# Tuning an antibody Fv against a PadR family regulator

The starting design is an antibody Fv that sits across a helix and neighbouring strands of a DNA-binding PadR family transcriptional regulator from Streptosporangiales.

Starting design: VH: QVQLQESGPGLVKPSETLSLTCTVSGFSLSSDSFHWVRQAPGKGLEWLGVIYRSGKTHYNTPFTSRLTISVDTSKNQFSLKLSSVTAADTAVYYCAREILLTLDHWGQGTLVTVSS VL: EIVLTQSPDFQSVTPKEKVTITCRASQSDEFHIHWYQQKPDQSPKLLIKHDSTLHSGIPSRFSGSGSGTDFTLTINSLEAEDAATYYCQQNDYFPVTFGQGTKLEIK

Target: MPRGTSEVSEPMFFVLTALLNGPLHGHAISKLIQELSNGRVRPSVGTLYGILERLHERGVIAVDREETVNGRNRRYFRITDEGQALVEAEARRMQDAAALVLRLSPGQAQAWGLWGQASRAGKGPLGTGPGWRAPGGALVPGIARG

Folding the sequences together gives this model.
Amino acid sequence: MPRGTSEVSEPMFFVLTALLNGPLHGHAISKLIQELSNGRVRPSVGTLYGILERLHERGVIAVDREETVNGRNRRYFRITDEGQALVEAEARRMQDAAALVLRLSPGQAQAWGLWGQASRAGKGPLGTGPGWRAPGGALVPGIARG
Amino acid sequence: QVQLQESGPGLVKPSETLSLTCTVSGFSLSSDSFHWVRQAPGKGLEWLGVIYRSGKTHYNTPFTSRLTISVDTSKNQFSLKLSSVTAADTAVYYCAREILLTLDHWGQGTLVTVSS
Amino acid sequence: EIVLTQSPDFQSVTPKEKVTITCRASQSDEFHIHWYQQKPDQSPKLLIKHDSTLHSGIPSRFSGSGSGTDFTLTINSLEAEDAATYYCQQNDYFPVTFGQGTKLEIK
């Protein structure tokens, strides 16, 4: 299947992302994905464990260890090499899609285009100034209108 | 197809050791943990303990001195030994697979009667 | 230890009726309830996971809800085949505990 199919949902993407920096138990995963998504991704516990089950079945996460803390049964999950490859590929797909929108937006396309061609147009933004050239030539840090 | 099957003697004399084996087939044991649960005739479910693939165990409080659960990953088997049995240990014994905190597959159960 | 107390212990029910079974936990700290169905002379079968999620292959007439200390299993239109004993369970704290069971029989 082409990489453009929706085989990684947004909650799945954030779960994999949360695990990139080491193993976490389910409650910690839930908290971190809320933080990483600025509160936008808030699955119920049943939904979270459904996501973990599907990721586990795909071999993109695994149980890292079990431990007991004050009687609490904790199961830590880790991302696998396959999972890391999957989330990195999805991140690249998102980056390419975002770049397309920015390239086709009249103001943003001009700003992004200047990176590739500014040195051939003389001492423009690459010769003397920091930062980006906004539409109309104003120097603006890389602001994109969503 | 997932299957768990309990095996062992159906009759055990008081003060002896009850010994059961659960054979697991149809899926990988890699991330799973396995439970023993029993049910006395006409009574509810009583959790006995769990074993992880690592060999780590947790036992229900009343059984900590009498219960041993072990795993043989090369045979896809785990076992229960309960020492010093009495008539109160007469029950149907189940093994069950845990995935993500739920017991999603259970064996058919085996009745063990403790009687002189 | 988390004690789970189910209510009622027993209920005689008529097909097509709505049936509600409750499970009360002795503590309210972050844990979740799973529900099992056990028909006569059969092994338990997973029904509801993590409070409210139907296990694969379970009919939609079953639903679960609740949080904190109070959890509910609902059968919205009882079928004759639903005559069984129902158990709630938690696995967030050792020892793992089951409720005492609720037996449903058909009138």

Binder residues are marked HC (heavy chain) or LC (light chain) and numbered sequentially along each chain; unmarked residues belong to the target. HC L100, HC L101 and LC H50 rest against the helix bearing Y49, while HC CDR2 and LC CDR3 meet the stretch from E66 to R75.

All structures and effects here are model predictions, untested by experiment. Each mutant is built on and compared with the template, the best design so far.

## 1. HC L100I

Problem: HC L100, in CDR3, nestles against Y49, L52, E53 and F77. What does its isomer isoleucine do?

Solution: Predicted affinity is essentially unchanged, and the template stays. Isoleucine touches the same residues, suggesting that either aliphatic shape fits.

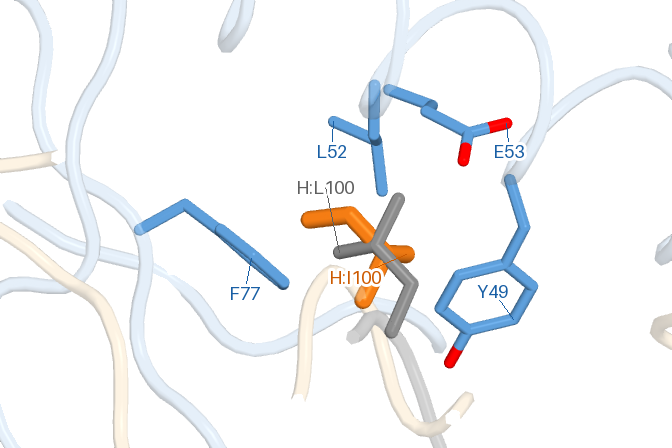
HC L100I beside Y49, L52, E53 and F77, with the old side chain gray, the new one orange and target residues blue. The close-ups each come from a single predicted structure, whose polar contacts are dashed; the text goes by what most predictions agree on, which may be fewer bonds.

## 2. LC H50S

Problem: LC H50, in CDR2, lies against V45, G46 and Y49. How does serine compare?

Solution: It underperforms in silico and is dropped. No reliable pose emerges, but serine is probably too small to cover this helix surface.

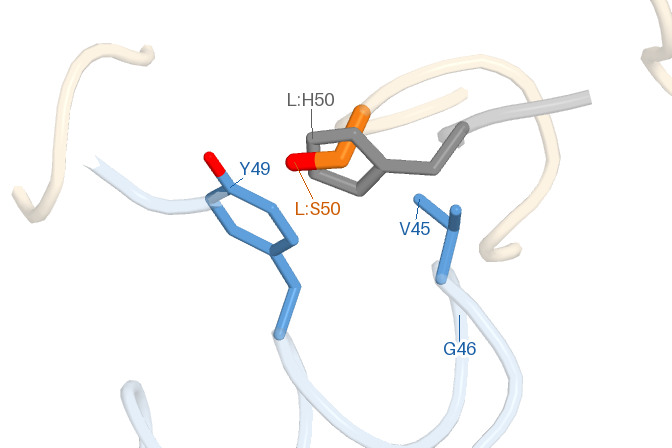
LC H50S with V45, G46 and Y49.

## 3. HC Y52K and HC I99T

Problem: HC Y52, in CDR2, touches E66 and R75 and hydrogen-bonds to N73; HC I99, in CDR3, grazes H56. What happens with lysine and threonine, respectively?

Solution: Predicted affinity falls sharply, and neither is kept. The binder's placement is uncertain. Lysine may be repelled by R75, though the two effects cannot be separated.

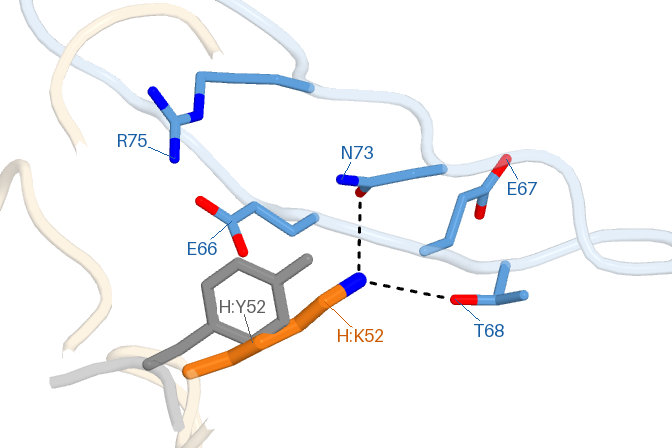
HC Y52K near E66, N73 and R75.

## 4. LC K49A

Problem: Framework residue LC K49 forms a salt bridge with E53. What if it becomes alanine?

Solution: The mutation is predicted to impair binding, so lysine stays. There is no dependable pose, but losing the charge pair is a plausible cause.

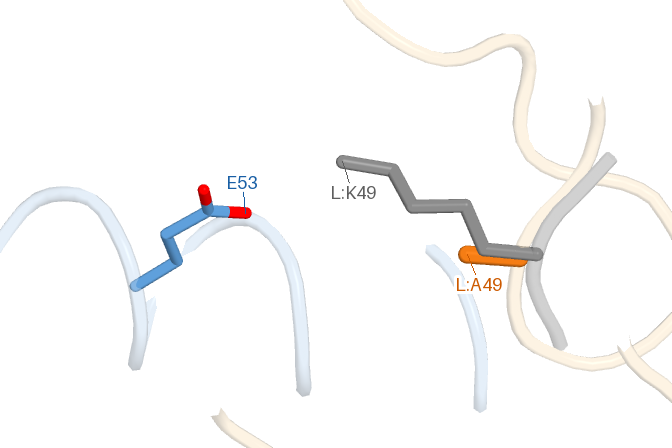
LC K49A with E53.

## 5. HC E98W

Problem: HC E98, in CDR3, pairs with positively charged R75. How does tryptophan fare?

Solution: It comes out far behind in the prediction and is discarded. The model settles on no clear arrangement; lost charge and added bulk could both contribute.

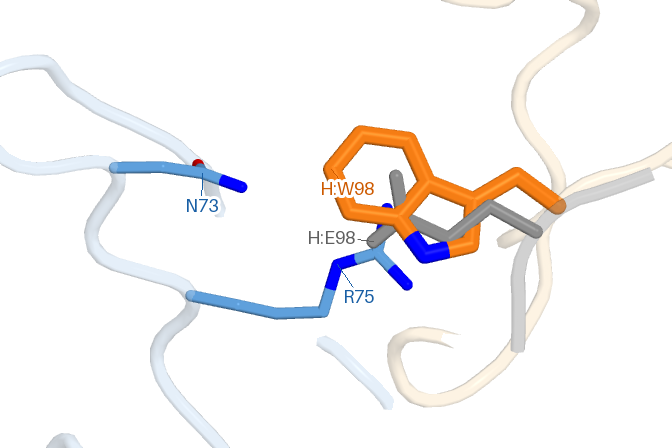
HC E98W near N73 and R75.

## 6. LC Y93W

Problem: LC Y93, in CDR3, leans on R72 and hydrogen-bonds to it. What does tryptophan change?

Solution: The mutant is about level in silico, so tyrosine remains. Tryptophan loses the hydrogen bond but lies against G71 and R72, which may compensate.

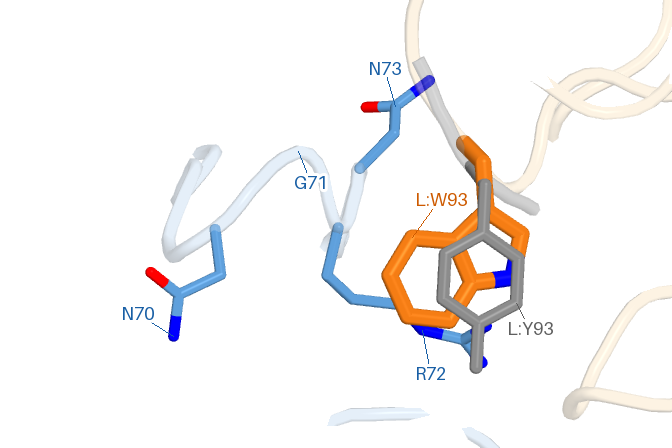
LC Y93W beside G71, R72 and N73.

## 7. LC H32W and LC D92R

Problem: LC H32, in CDR1, touches V45; LC D92, in CDR3, bonds backbone to backbone with N73. What follows from tryptophan and arginine, respectively?

Solution: The pair is far inferior by the score and is dropped. Without a trustworthy pose, crowding at the helix and repulsion from target arginines are only possibilities.

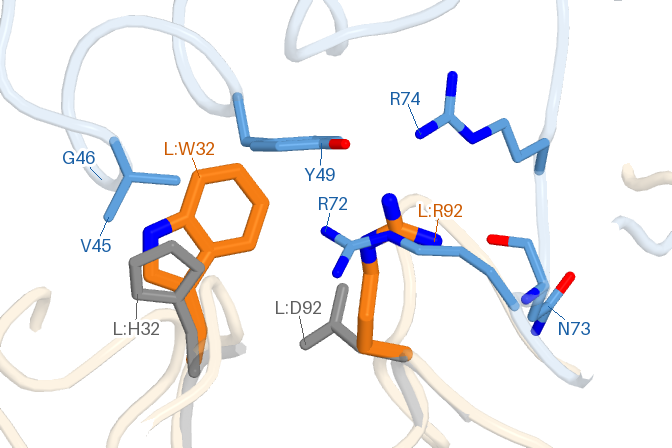
LC H32W and LC D92R laid onto the template's pose, near V45, Y49, R72, N73 and R74.

## 8. LC Y93S

Problem: LC Y93 still meets R72. What does serine do in its place?

Solution: Predicted affinity falls, and the template holds. Serine hydrogen-bonds to the G71 backbone but leaves R72; HC K56 also loses E66, and LC H50 loses G46. Since tryptophan is tolerated, an aromatic face against arginine seems useful.

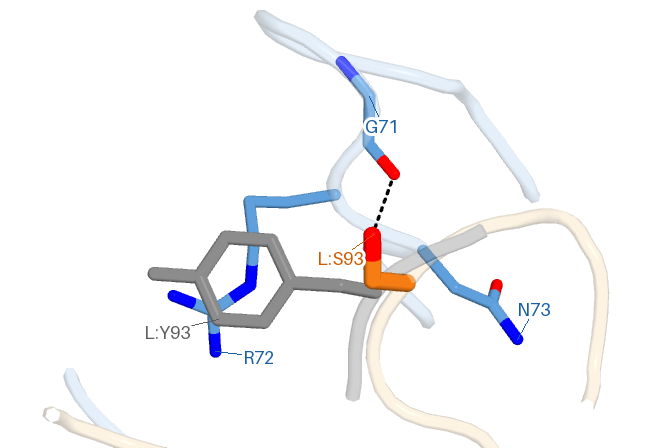
LC Y93S with G71, R72 and N73.

## 9. HC Y52T

Problem: HC Y52 contacts E66, N73 and R75. How does the smaller threonine perform?

Solution: It outperforms tyrosine in silico and enters the template. Threonine makes no lasting contact, and the binder shifts. HC R53 reaches D64, though near the like-charged R78, and HC I99 settles on H56. Hydrogen bonds to E66 and T68 disappear, and HC L100 leaves Y49. These contacts do not readily explain the gain; removing the ring may permit a better overall fit.

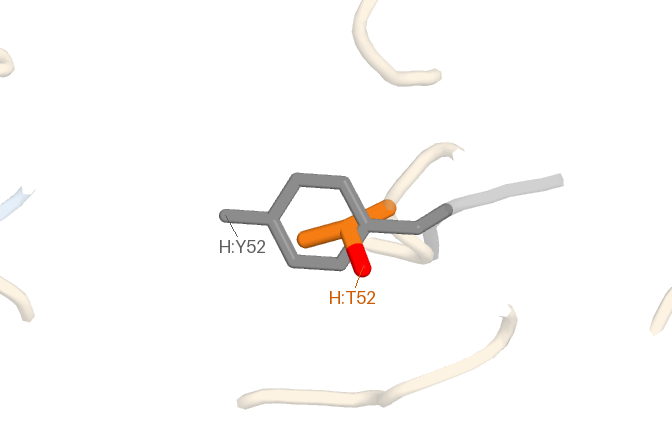
HC Y52T, with the old binder laid onto the new pose.

## 10. LC F94D

Problem: LC F94, in CDR3, now rests on N73 and R75 and shares a backbone hydrogen bond with N73. What does aspartate do here?

Solution: It is predicted to improve binding and is carried forward. Aspartate keeps the backbone bond, adds a hydrogen bond to N73 and forms salt bridges with R65 and R75. HC V50 and HC H58 also reach R65, while HC E98 loses its bridge to R75. Negative charge probably suits these arginines better than a nonpolar ring.

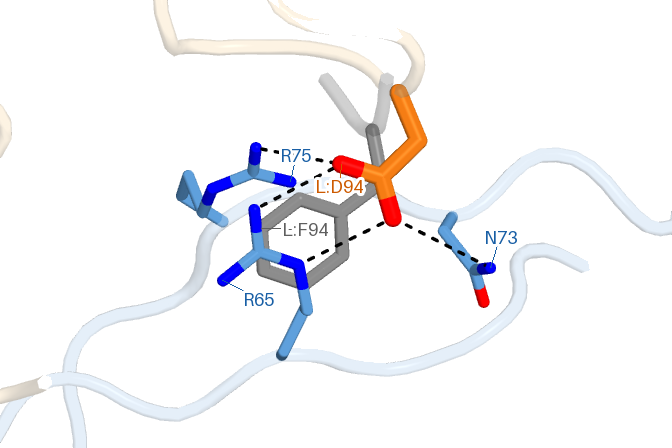
LC F94D with R65, N73 and R75.

## 11. HC L100I and LC H32V

Problem: HC L100 now touches L52, E53, H56 and F77, and LC H32 touches V45 and Y49. What comes of isoleucine and valine, respectively?

Solution: Predicted affinity rises, and both join the template. Isoleucine adds Y49 to leucine's contacts, valine retains only Y49, and LC K49 and LC H50 close against E53. A snugger fit around the helix may be responsible. HC L100I alone is neutral on the starting design, but the pose has since moved, so neither mutation can take sole credit.

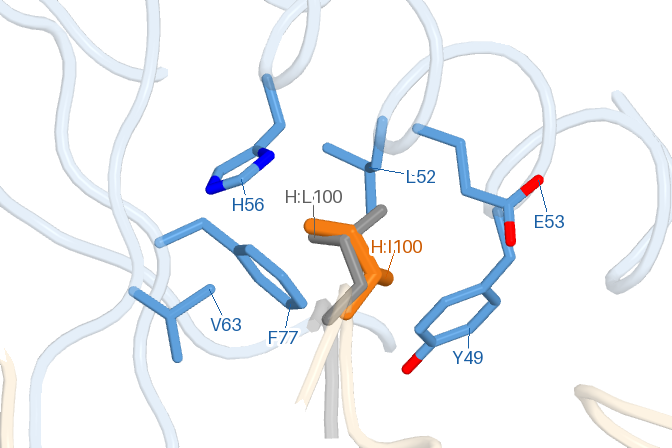
HC L100I among Y49, L52, E53, H56, V63 and F77.

## 12. HC H58Y and LC H50I

Problem: HC H58, in CDR2, touches R65 and hydrogen-bonds to N73; LC H50 meets Y49 and E53. How do tyrosine and isoleucine, respectively, compare?

Solution: The mutant comes out behind in the prediction, so both histidines stay. Tyrosine touches R65 and N73 without the hydrogen bond, isoleucine trades E53 for V45, and LC V32 loses Y49. Either mutation could be the cause.

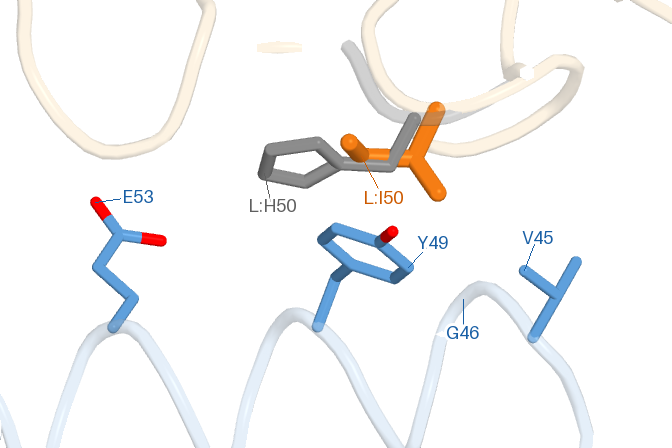
LC H50I near V45, G46, Y49 and E53.

## 13. LC F31Y and LC Y93K

Problem: LC F31, in CDR1, has no persistent contact; LC Y93 lies against R72 and R74, hydrogen-bonding to R74 and, through its backbone, R75. What if they become tyrosine and lysine, respectively?

Solution: The pair underperforms badly in silico and is set aside. The binder shifts, LC Y31 stays unengaged, and lysine sits near R72. Replacing an aromatic contact with charge repulsion is the likelier cause, though it is not isolated.

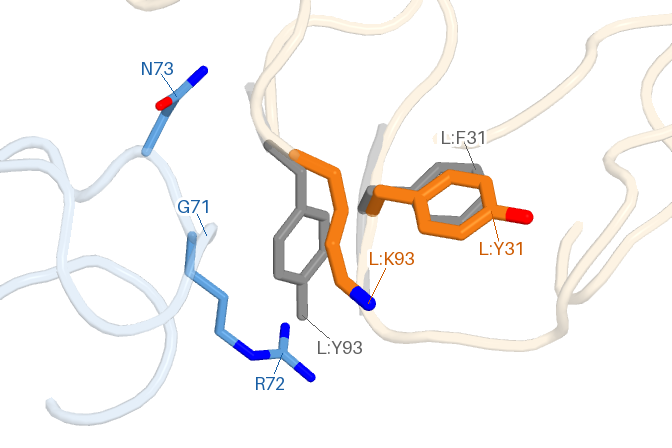
LC F31Y and LC Y93K with G71, R72 and N73, the old binder laid onto the new pose.

## 14. LC D94Y

Problem: LC D94 bridges R65 and R75 and hydrogen-bonds to N73. What is the effect of tyrosine?

Solution: Predicted affinity falls steeply, so aspartate stays. In a shifted pose, tyrosine bonds to N73 and the G71 backbone, but both salt bridges vanish. HC E98 regains R75, apparently too little to replace an acid at this position.

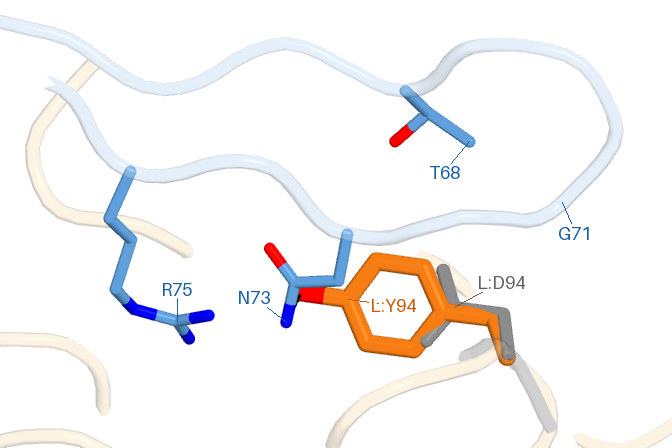
LC D94Y near T68, G71, N73 and R75, the old binder laid onto the new pose.

## 15. HC I100Y

Problem: HC I100 sits among Y49, L52, E53, H56 and F77. How does tyrosine do there?

Solution: It is far inferior by the score and is not adopted. Tyrosine reaches V63 and hydrogen-bonds to the Y49 backbone, while HC R53 loses A62. The contacts hardly explain so large a drop; a bulky ring with a polar tip may fit this patch poorly.

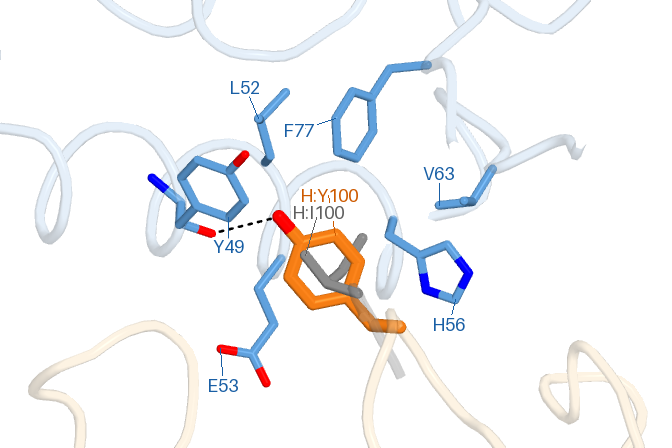
HC I100Y among Y49, L52, E53, H56, V63 and F77.

## 16. HC I99N and LC F31Y

Problem: HC I99 only brushes H56, and LC F31 has no stable partner. What do asparagine and tyrosine, respectively, bring?

Solution: The prediction is roughly a tie, leaving the template unchanged. Asparagine skims E53 and H56, tyrosine stays unengaged, and contacts elsewhere are both gained and lost. Both positions appear peripheral.

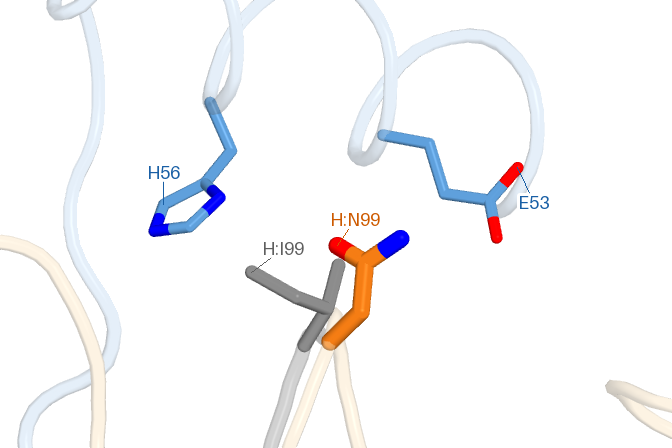
HC I99N with E53 and H56.

## What this target wants from a binder

The best design carries HC Y52T, HC L100I, LC H32V and LC F94D. It comes out far ahead of the start in the prediction, with a confidently modelled interface.

Final design: VH: QVQLQESGPGLVKPSETLSLTCTVSGFSLSSDSFHWVRQAPGKGLEWLGVITRSGKTHYNTPFTSRLTISVDTSKNQFSLKLSSVTAADTAVYYCAREIILTLDHWGQGTLVTVSS VL: EIVLTQSPDFQSVTPKEKVTITCRASQSDEFVIHWYQQKPDQSPKLLIKHDSTLHSGIPSRFSGSGSGTDFTLTINSLEAEDAATYYCQQNDYDPVTFGQGTKLEIK

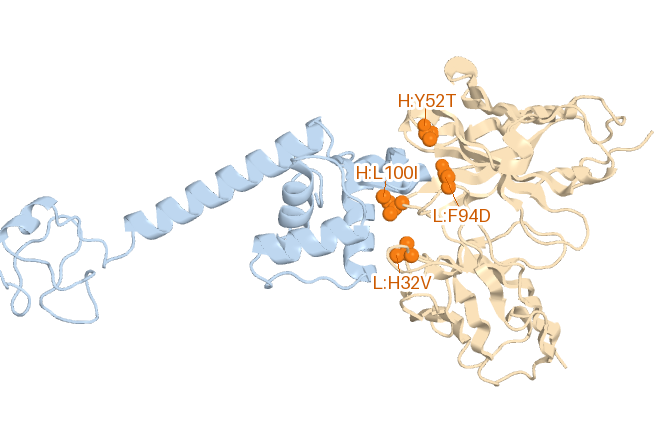
The final complex, with the target pale blue, the binder pale orange and the mutated side chains as orange spheres.

Along the arginine-rich strands, the predictions favor an acid at LC 94 to pair with R65 and R75, and an aromatic ring at LC 93 against R72 and R74. They prefer small threonine to tyrosine at HC 52, even without a direct contact.

At the helix, they favor a branched aliphatic side chain at HC 100, lysine at LC 49 opposite E53, and histidine at LC 50 against Y49. Valine at LC 32 does well in combination with HC I100.

The predictions disfavor tyrosine at HC 100 or LC 94, tryptophan at HC 98, and very small side chains at LC 49, LC 50 or LC 93. They also caution against new positive charges near the target's arginines, although each such mutation appears only alongside another.